# Reshaping a minibinder against a PadR family regulator

The target, a PadR family transcriptional regulator from a Nitrososphaerota archaeon: MVISHRRRWMDPQSVPRGFLRFYVLSLLSRSPEAGYSIMRTIEETTDGAWRPGPGTVYPLLRGMVDESLVRPKDSAGREGSVAYSITEKGKKALEEMQQGLLSAVRRERAMIRMFADLLPANVFAQLFVRRHRDTFEILQQKVPGISPAERESSLKQLRILLESQLESIDSQLSPKDRRAR

The starting binder, 94 residues long: SGSEYMDVVDAILDSFIIKALGPDDDMYEWVSFLINQVRSKIKDPEYEEIFEELLDEFDEEVDKIEPGEDEDAELFSLLLKFVKKLLEKLNKLA

Predicted complex (target, then binder):
Amino acid sequence: MVISHRRRWMDPQSVPRGFLRFYVLSLLSRSPEAGYSIMRTIEETTDGAWRPGPGTVYPLLRGMVDESLVRPKDSAGREGSVAYSITEKGKKALEEMQQGLLSAVRRERAMIRMFADLLPANVFAQLFVRRHRDTFEILQQKVPGISPAERESSLKQLRILLESQLESIDSQLSPKDRRAR
Amino acid sequence: SGSEYMDVVDAILDSFIIKALGPDDDMYEWVSFLINQVRSKIKDPEYEEIFEELLDEFDEEVDKIEPGEDEDAELFSLLLKFVKKLLEKLNKLA
């Protein structure tokens, strides 16, 4: 076989380091976990789309220990695996990453627009419908975790947006314009 | 099928969003991530053949990139060409 140079792109364990760091810190903020458990959780949560292995996860964890974001917890007398817990510095870093995530999503329209420009308009419309459904379902799962006051405000803002969007769509579907003949 | 085509489109957009969330991430690592996400969605042998042929072309062009300040921009430009060609060819089959 003469495709040995293509091996560079065949590693299913490849996951962007910055996002993986964010997700691992998020997991460890909930409870201490061993590297094996972290790998399994990522695979299960992403339905197999991300399968980082020991060669990815353990160097990441080692780096986070070196940065004092997490610390190993040695459970002497247990199964011999090392669990990691988040530090106070790690919690602060996670909060900063969360702020960066929201800002990046709101400001990175250029990336989405650039990708959209690679698609026929009808394909982009199909993509939009598909992603809107999926994102809305995720929001519904998060709603119970919002305080009652914030929940009401957020849902009212969403309702106003959706009503405006529905009006725009209805005006495009209606045969109000005789030029469509 | 048209469902598999949309799965590929969706995976590429997810990868672009992840790049937006980690602007300082290694560009080669991110490109590898995108390629593997796409590979994970391809099951149709015709899609696989197109994907692998285009990936071979992409990899040959990546080998020509000179190290330096422009390396990431050149890699990104090549990736966009790869993505555009892939989506055009798969769309014709969908």
């Amino acid at each position: 076989m003469v495709i040995s140079h293509r091996r560079r792109w065949m590693d299913p364990q490849s996951v962007p380091r910055g996002f993986l760091r964010f997700y691992v810190l998020s997991l460890l903020s909930r409870s201490p976990e061993a590297g094996y458990s972290i790998m399994r959780t990522i695979e299960e949560t992403t339905d197999g789309a991300w399968r980082p292995g020991p060669g990815t996860v353990y160097p990441l964890l080692r780096g986070m220990v070196d940065e004092s974001l997490v610390r190993p917890k040695d459970s002497a007398g247990r199964e011999g695996s090392v669990a990691y817990s988040i530090t106070e510095k790690g919690k602060k870093a996670l909060e900063e990453m969360q702020q960066g995530l929201l800002s990046a999503v709101r400001r990175e329209r250029a990336m989405i627009r650039m990708f959209a420009d690679l698609l026929p308009a009808n394909v982009f419309a199909q993509l939009f419908v598909r992603r809107h459904r999926d994102t809305f379902e995720i929001l519904q799962q998060k709603v119970p975790g919002i305080s009652p006051a914030e929940r009401e405000s957020s849902l009212k803002q969403l309702r106003i947006l959706l009503e405006s969007q529905l009006e725009s769509i209805d005006s495009q579907l209606s045969p109000k314009d005789r030029r469509a003949r | 099928s048209g469902s598999e085509y949309m799965d590929v489109v969706d995976a590429i957009l997810d990868s672009f969003i992840i790049k937006a969330l980690g602007p300082d991430d290694d560009m080669y690592e991110w490109v590898s991530f995108l390629i593997n996400q796409v590979r994970s969605k391809i099951k149709d042998p015709e899609y696989e053949e197109i994907f692998e042929e285009l990936l071979d072309e992409f990899d040959e062009e990546v080998d020509k990139i000179e190290p330096g300040e422009d390396e990431d921009a050149e890699l990104f430009s090549l990736l966009l060409k790869f993505v555009k060609k892939l989506l055009e060819k798969l769309n014709k089959l969908a």

The target offers two main surfaces. One includes W9, R6, R8, the loop from M10 to P16, and nearby F19 and W50. The other is helical, with hydrophobic M111, I112, F115, L118 and L127 flanked by R107, R130 and R131. Binder helices 2 and 3 face the first, helix 4 faces the second, and helix 1 spans both.

All structures and outcomes here are computed, not measured. Each trial modifies the incumbent, the best design so far, and is compared with it.

## D25Q + E29Y + F33N + N36E

Binder D25, E29 and N36 hydrogen-bond to the target backbone between W9 and G18, while F33 rests against target P16 and W50. Does replacing all four affect binding?

It seems to: predicted binding weakens sharply. The binder cannot be placed reliably, so there are no new contacts to interpret and no single substitution to blame.

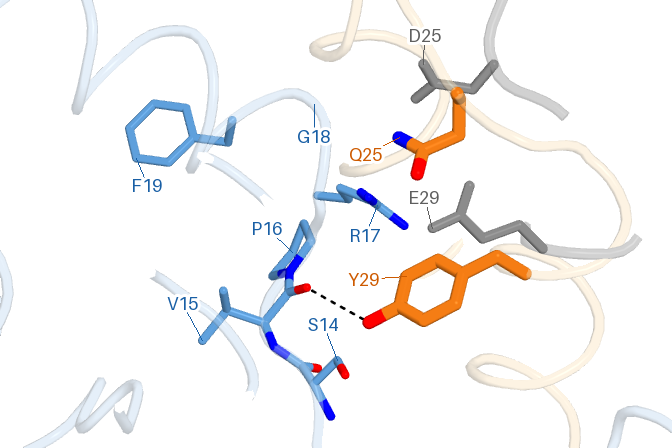
E29Y and D25Q beside target S14 through F19, with old side chains gray, new ones orange and target residues blue. Throughout, dashed lines are the polar contacts of just the one model drawn; the text counts only contacts that most of the models share.

## F58Y + D59S

In helix 3, F58 touches target W9, and D59 hydrogen-bonds to W9 and pairs with target R8. Is this pair a gain-of-affinity change?

No, predicted affinity is about unchanged, and the incumbent stays. Y58 and S59 preserve the W9 interactions. Salt bridges to R8 disappear, suggesting they are dispensable when other contacts form there.

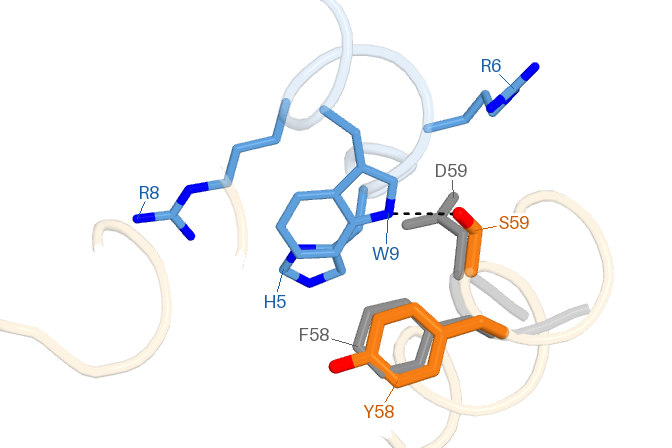
D59S and F58Y with target H5, R6, R8 and W9.

## V9L + L21G + S32A + V62A

Binder V9 meets target F115, L119 and L127, L21 meets target F19, and S32 and V62 flank target W9. Do these substitutions help or hurt?

They hurt in the model. Binder L9 keeps the same partners, but G21 and A62 only graze the target. Lost hydrophobic bulk may be the cost.

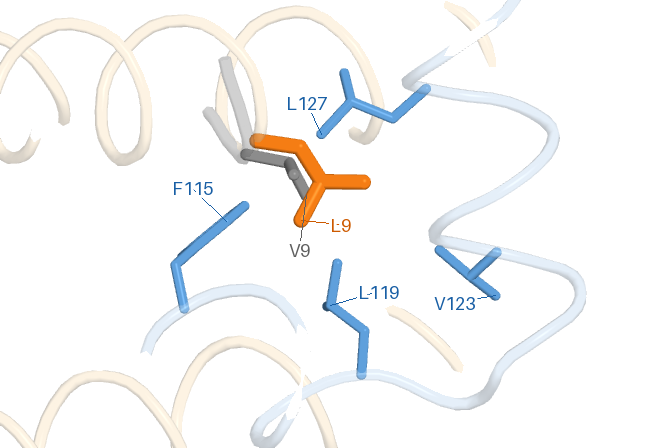
V9L among target F115, L119, V123 and L127.

## A20H + L87W

Binder A20 sits against target E108 and M111, and L87 against target F115. Does enlarging both affect binding?

Apparently so: predicted binding weakens. H20 bonds to the backbone of target A104 and W87 reaches target L118 and L119, but binder F16 and K19 lose target M111. The rings may displace their neighbours.

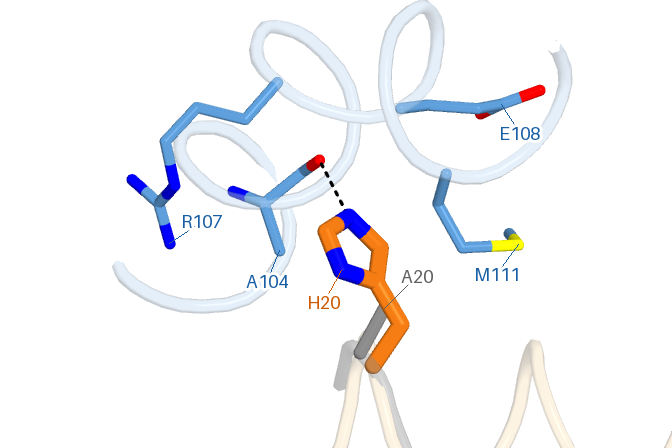
A20H near target A104, R107, E108 and M111.

## S3E + V9P

Early in helix 1, S3 grazes target R130, while V9 contacts the target's F115 patch. Does this pair raise affinity?

Yes, predicted affinity improves, making this the incumbent. Both new residues touch the target only lightly, while binder D10 gains a backbone hydrogen bond with target R131. Proline might reseat the helix, but the contacts offer no clear explanation.

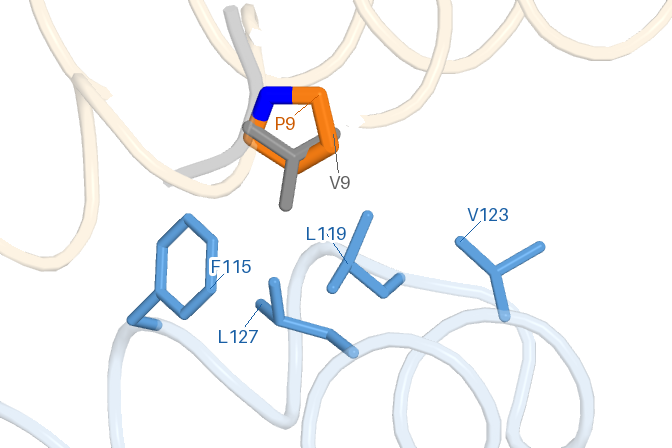
V9P facing target F115, L119, V123 and L127.

## P9F + D63A

Binder P9 skims the F115 patch on the target, and D63 pairs with target R8. Do the replacements help or hurt?

They hurt badly in the prediction. F9 presses into the patch, A63 loses contact, and binder D10 loses its backbone bond with target R131. Crowding at position 9 may contribute.

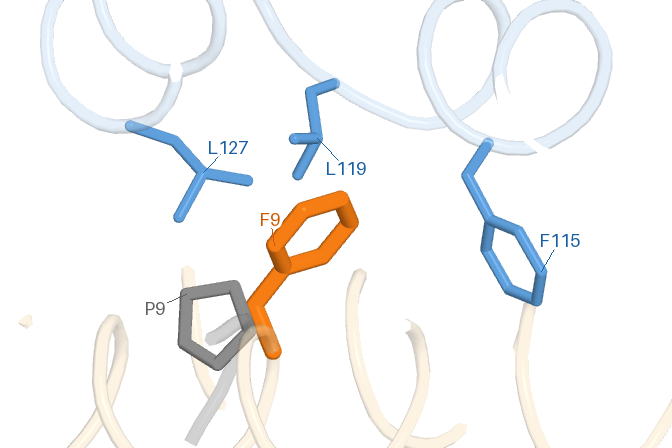
P9F against target F115, L119 and L127.

## I18N + S32D

Binder I18 lies against target P16, F19 and W50, and S32 against target W9. Does changing them affect binding?

It seems to: predicted binding falls steeply, leaving no dependable model of the complex. Burying an amide and a carboxylate against these rings is probably costly.

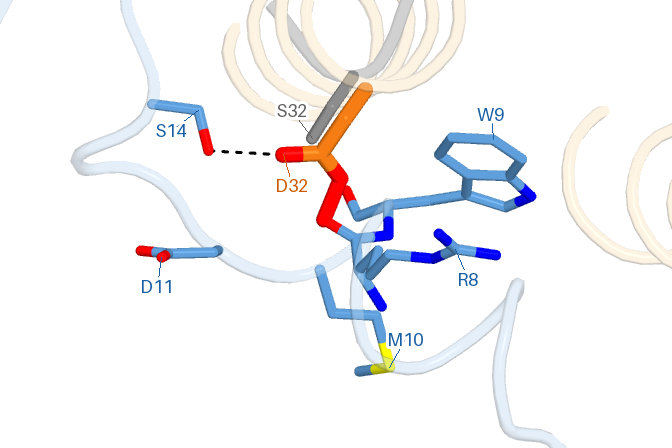
S32D beside target R8 through D11 and S14.

## M6F + L13W + P23E + L55F

Binder M6 and L13 share target L127, P23 touches target R107, and L55 touches target W9. Is this set a gain in affinity?

No, it reduces predicted affinity. W13 reaches target F124 and F128, and E23 pairs with R107, but F6 makes only faint contact and binder I17 loses target I112. The added bulk may disturb the fit.

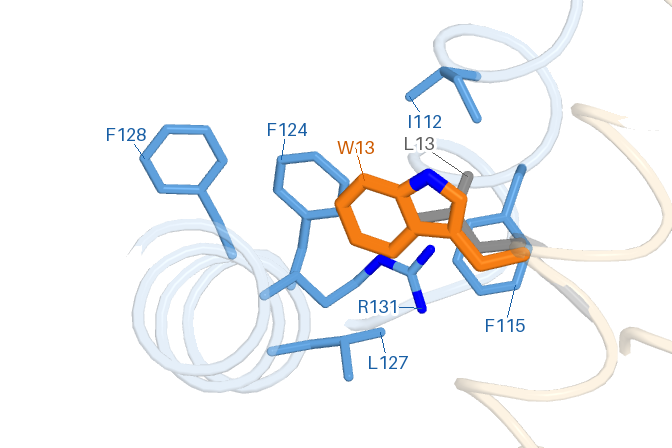
L13W among target I112, F115, F124, L127, F128 and R131.

## F16M + G22F

Binder F16 contacts target M111 and F115, while G22, in the loop after helix 1, has no lasting partner. Does this pair help or hurt?

It helps in the model and becomes the incumbent. M16 keeps both partners, and the new ring nestles against target G18, F19, F22 and L101. Covering that hydrophobic patch is the likelier cause, though neither substitution is tested alone.

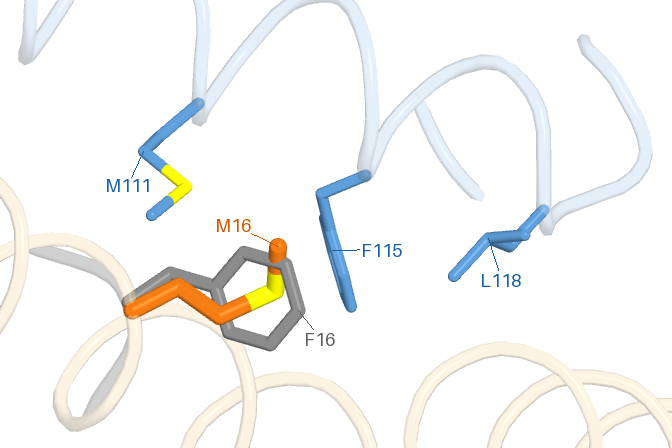
F16M beside target M111, F115 and L118.

## F33Q + E52K

Binder F33 covers target V15, P16 and W50, and E52 pairs with target R6. Do these substitutions affect binding?

They don't appear to in the prediction, so the incumbent stays. Q33 retains only P16, and K52 loses contact. Neither the ring nor the salt bridge seems essential.

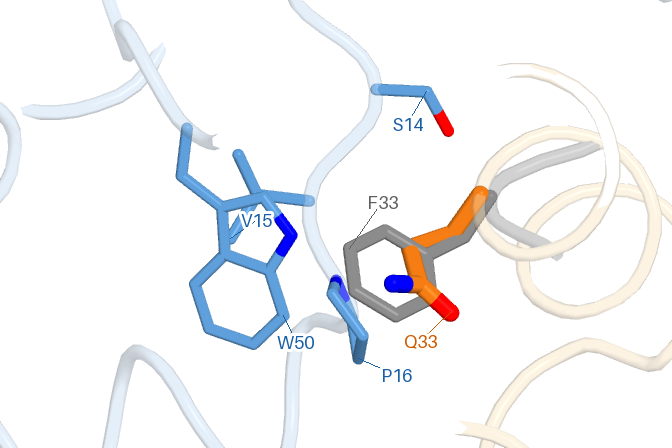
F33Q near target S14, V15, P16 and W50.

## F22M + L87P

Binder F22 covers the target's F19 patch, and L87 touches target L119. Does this pair increase affinity?

No, predicted affinity drops. M22 misses target L101, and binder V83 loses target L118. Proline may distort helix 4, adding to the thinner coverage.

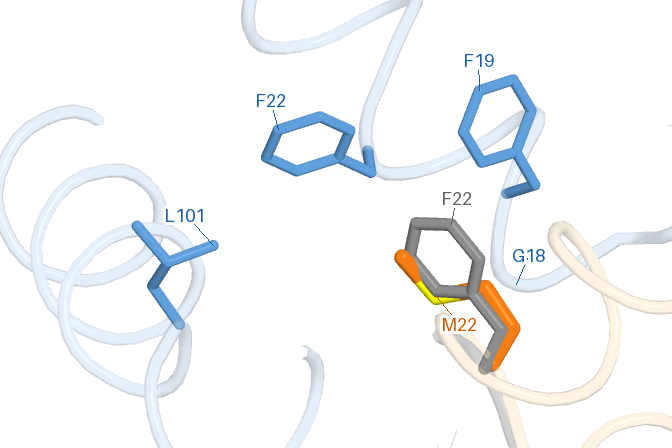
F22M with target G18, F19, F22 and L101.

## D14Y + E52W

Binder D14 and E52 form salt bridges with target R131 and R6, respectively. Do aromatic replacements help or hurt?

They are predicted to hurt. Both rings touch the arginines but cannot balance their charge. Since E52 was replaced earlier without evident cost, D14 is the stronger suspect.

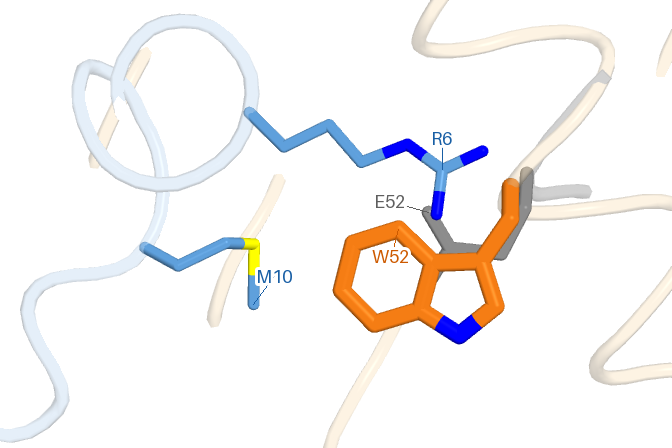
E52W beside target R6 and M10.

## L13Q + P23Q

Binder L13 meets target I112, F115 and R131, and P23 touches target R107. Do two glutamines affect binding?

Predicted binding scarcely moves, and the incumbent remains. Q13 loses I112, but binder I17 picks it up and Q23 hydrogen-bonds to R107, perhaps compensating.

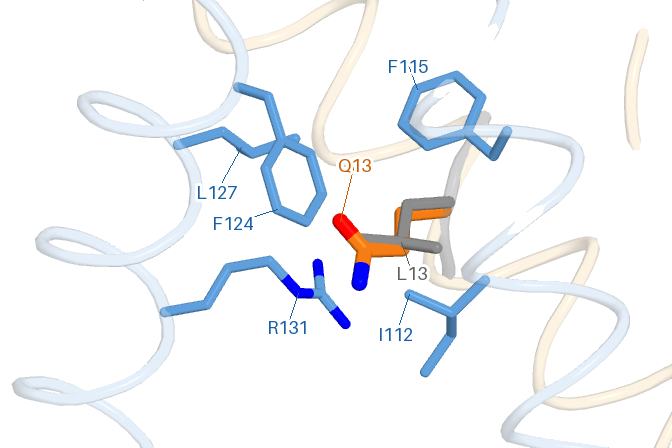
L13Q among target I112, F115, F124, L127 and R131.

## P9F + D14W + N36K + D59S

Binder P9 skims target F115, D14 pairs with target R131, and N36 and D59 hydrogen-bond around target W9. Is this combination a gain in affinity?

No, modelled affinity declines. The binder shifts, with W14 meeting target V105 and K36 reaching target W50, while binder D7 loses target R130. Bulkier residues on helix 1 may force the move.

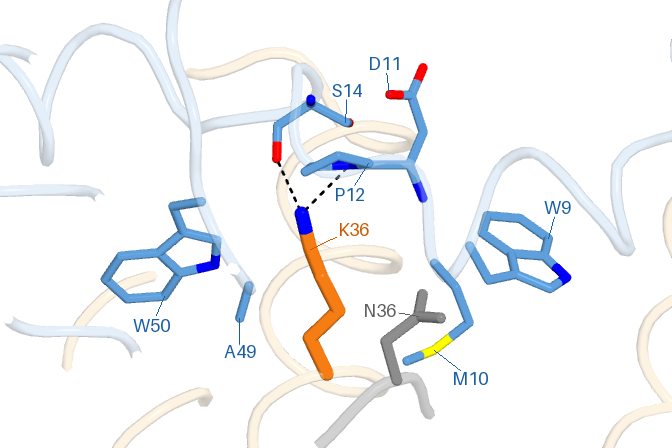
N36K near target W9 through P12, S14, A49 and W50.

## D10S + A20V + D25P + I35E

Binder D10 pairs with target R130 and R131, A20 adjoins target R107, D25 bonds to target G18, and I35 touches target W9. Do the replacements help or hurt?

They hurt, by prediction. S10 hydrogen-bonds to R131 and V20 stays in contact, but P25 and E35 disengage. Losing a backbone bond and part of the wall around W9 could explain it.

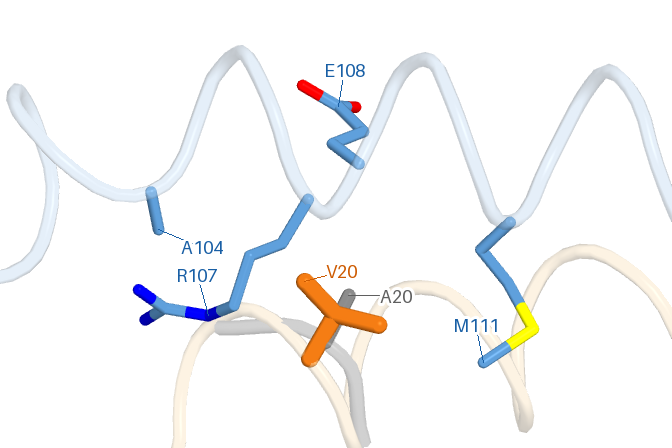
A20V facing target A104, R107, E108 and M111.

## F22I + L55V + D63N + L87A

Binder F22 covers the target's F19 patch, while L55, D63 and L87 meet target W9, R8 and L119, respectively. Does this set affect binding?

It seems to: computed binding weakens greatly. I22 misses target F22 and L101, N63 trades a salt bridge for a hydrogen bond, and A87 hardly reaches L119. Several small losses probably add up.

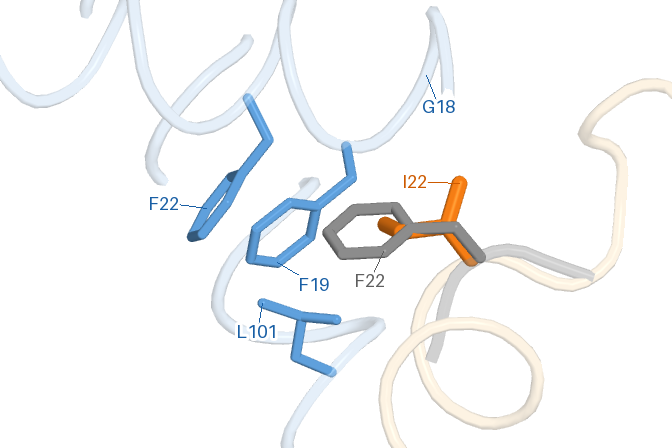
F22I with target G18, F19, F22 and L101.

## D10S + K19R + S32L + L87F

Binder D10 pairs with the target's R130 and R131, while K19, S32 and L87 touch target M111, W9 and L119, respectively. Does this set raise affinity?

Yes, predicted affinity improves, giving a new incumbent. S10 bonds to R131 and R19 keeps M111. L32 spans target W9 and D11, and F87 covers target F115, L118 and L119. Fuller hydrophobic coverage is a plausible reason, though the credit cannot be divided.

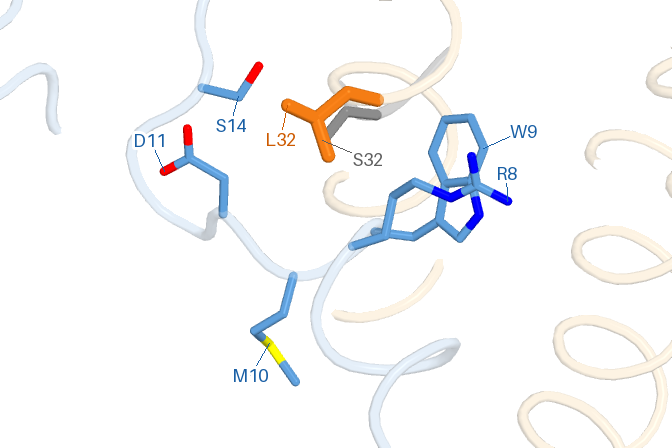
S32L beside target R8 through D11 and S14.

## D7N + D25E + E29D + F87W

Binder D7 pairs with target R130, D25 bonds to target G18, E29 grazes target S14, and F87 covers target F115. Do these conservative changes help or hurt?

They hurt considerably in the model. E25 gains a bond to the backbone of target R17, but N7 gives up the salt bridge and W87 slides off F115 and L118. Tryptophan may be too large here.

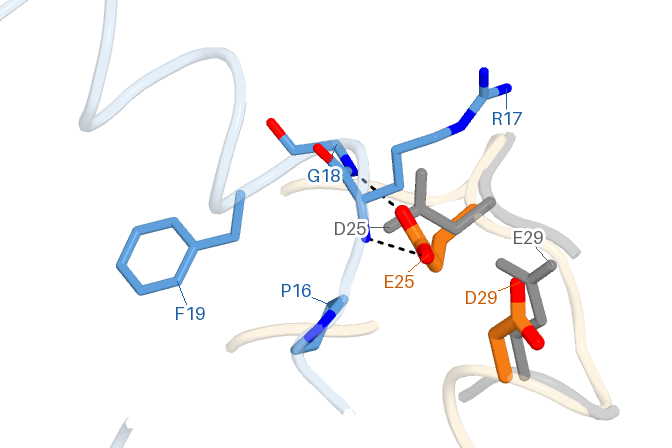
D25E and E29D along target P16 through F19.

## What this target wants

The best design carries S3E + V9P + D10S + F16M + K19R + G22F + S32L + L87F and is predicted to bind far better than the start: SGEEYMDVPSAILDSMIIRALFPDDDMYEWVLFLINQVRSKIKDPEYEEIFEELLDEFDEEVDKIEPGEDEDAELFSLLLKFVKKLFEKLNKLA

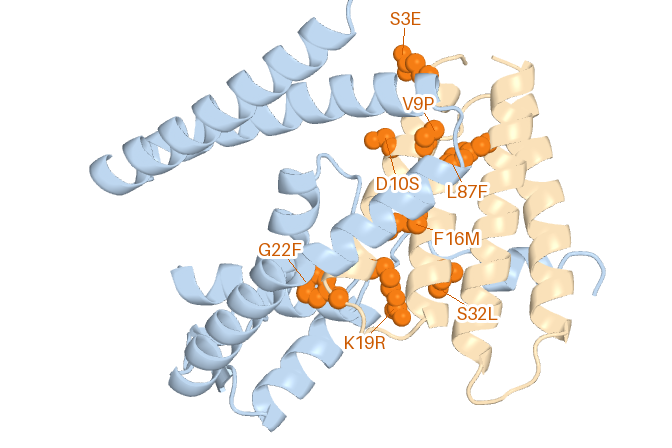
The final complex, with the target pale blue, the binder pale orange and side chains that differ from the start as orange spheres.

Because substitutions came in groups, these preferences are inferences. The predictions favor a largely hydrophobic enclosure for target W9, built from binder V31, L32, I35, L55, F58 and V62, with N36 hydrogen-bonding to the adjacent backbone. They also favor binder I18 against target P16 and W50, phenylalanine at binder position 22 over the target's F19 patch, and binder M16 and F87 around target F115.

At the edges, the predictions favor keeping binder D7 and D14 opposite target R130 and R131, and D25 at the backbone of target G18. Binder positions 13 and 33 can accept glutamine, and 59 can accept serine.

In the binder, they argue against acids at 32 or 35, bulkier residues at 9 or 20, aliphatic replacements at 22, and tryptophan, proline or alanine at 87.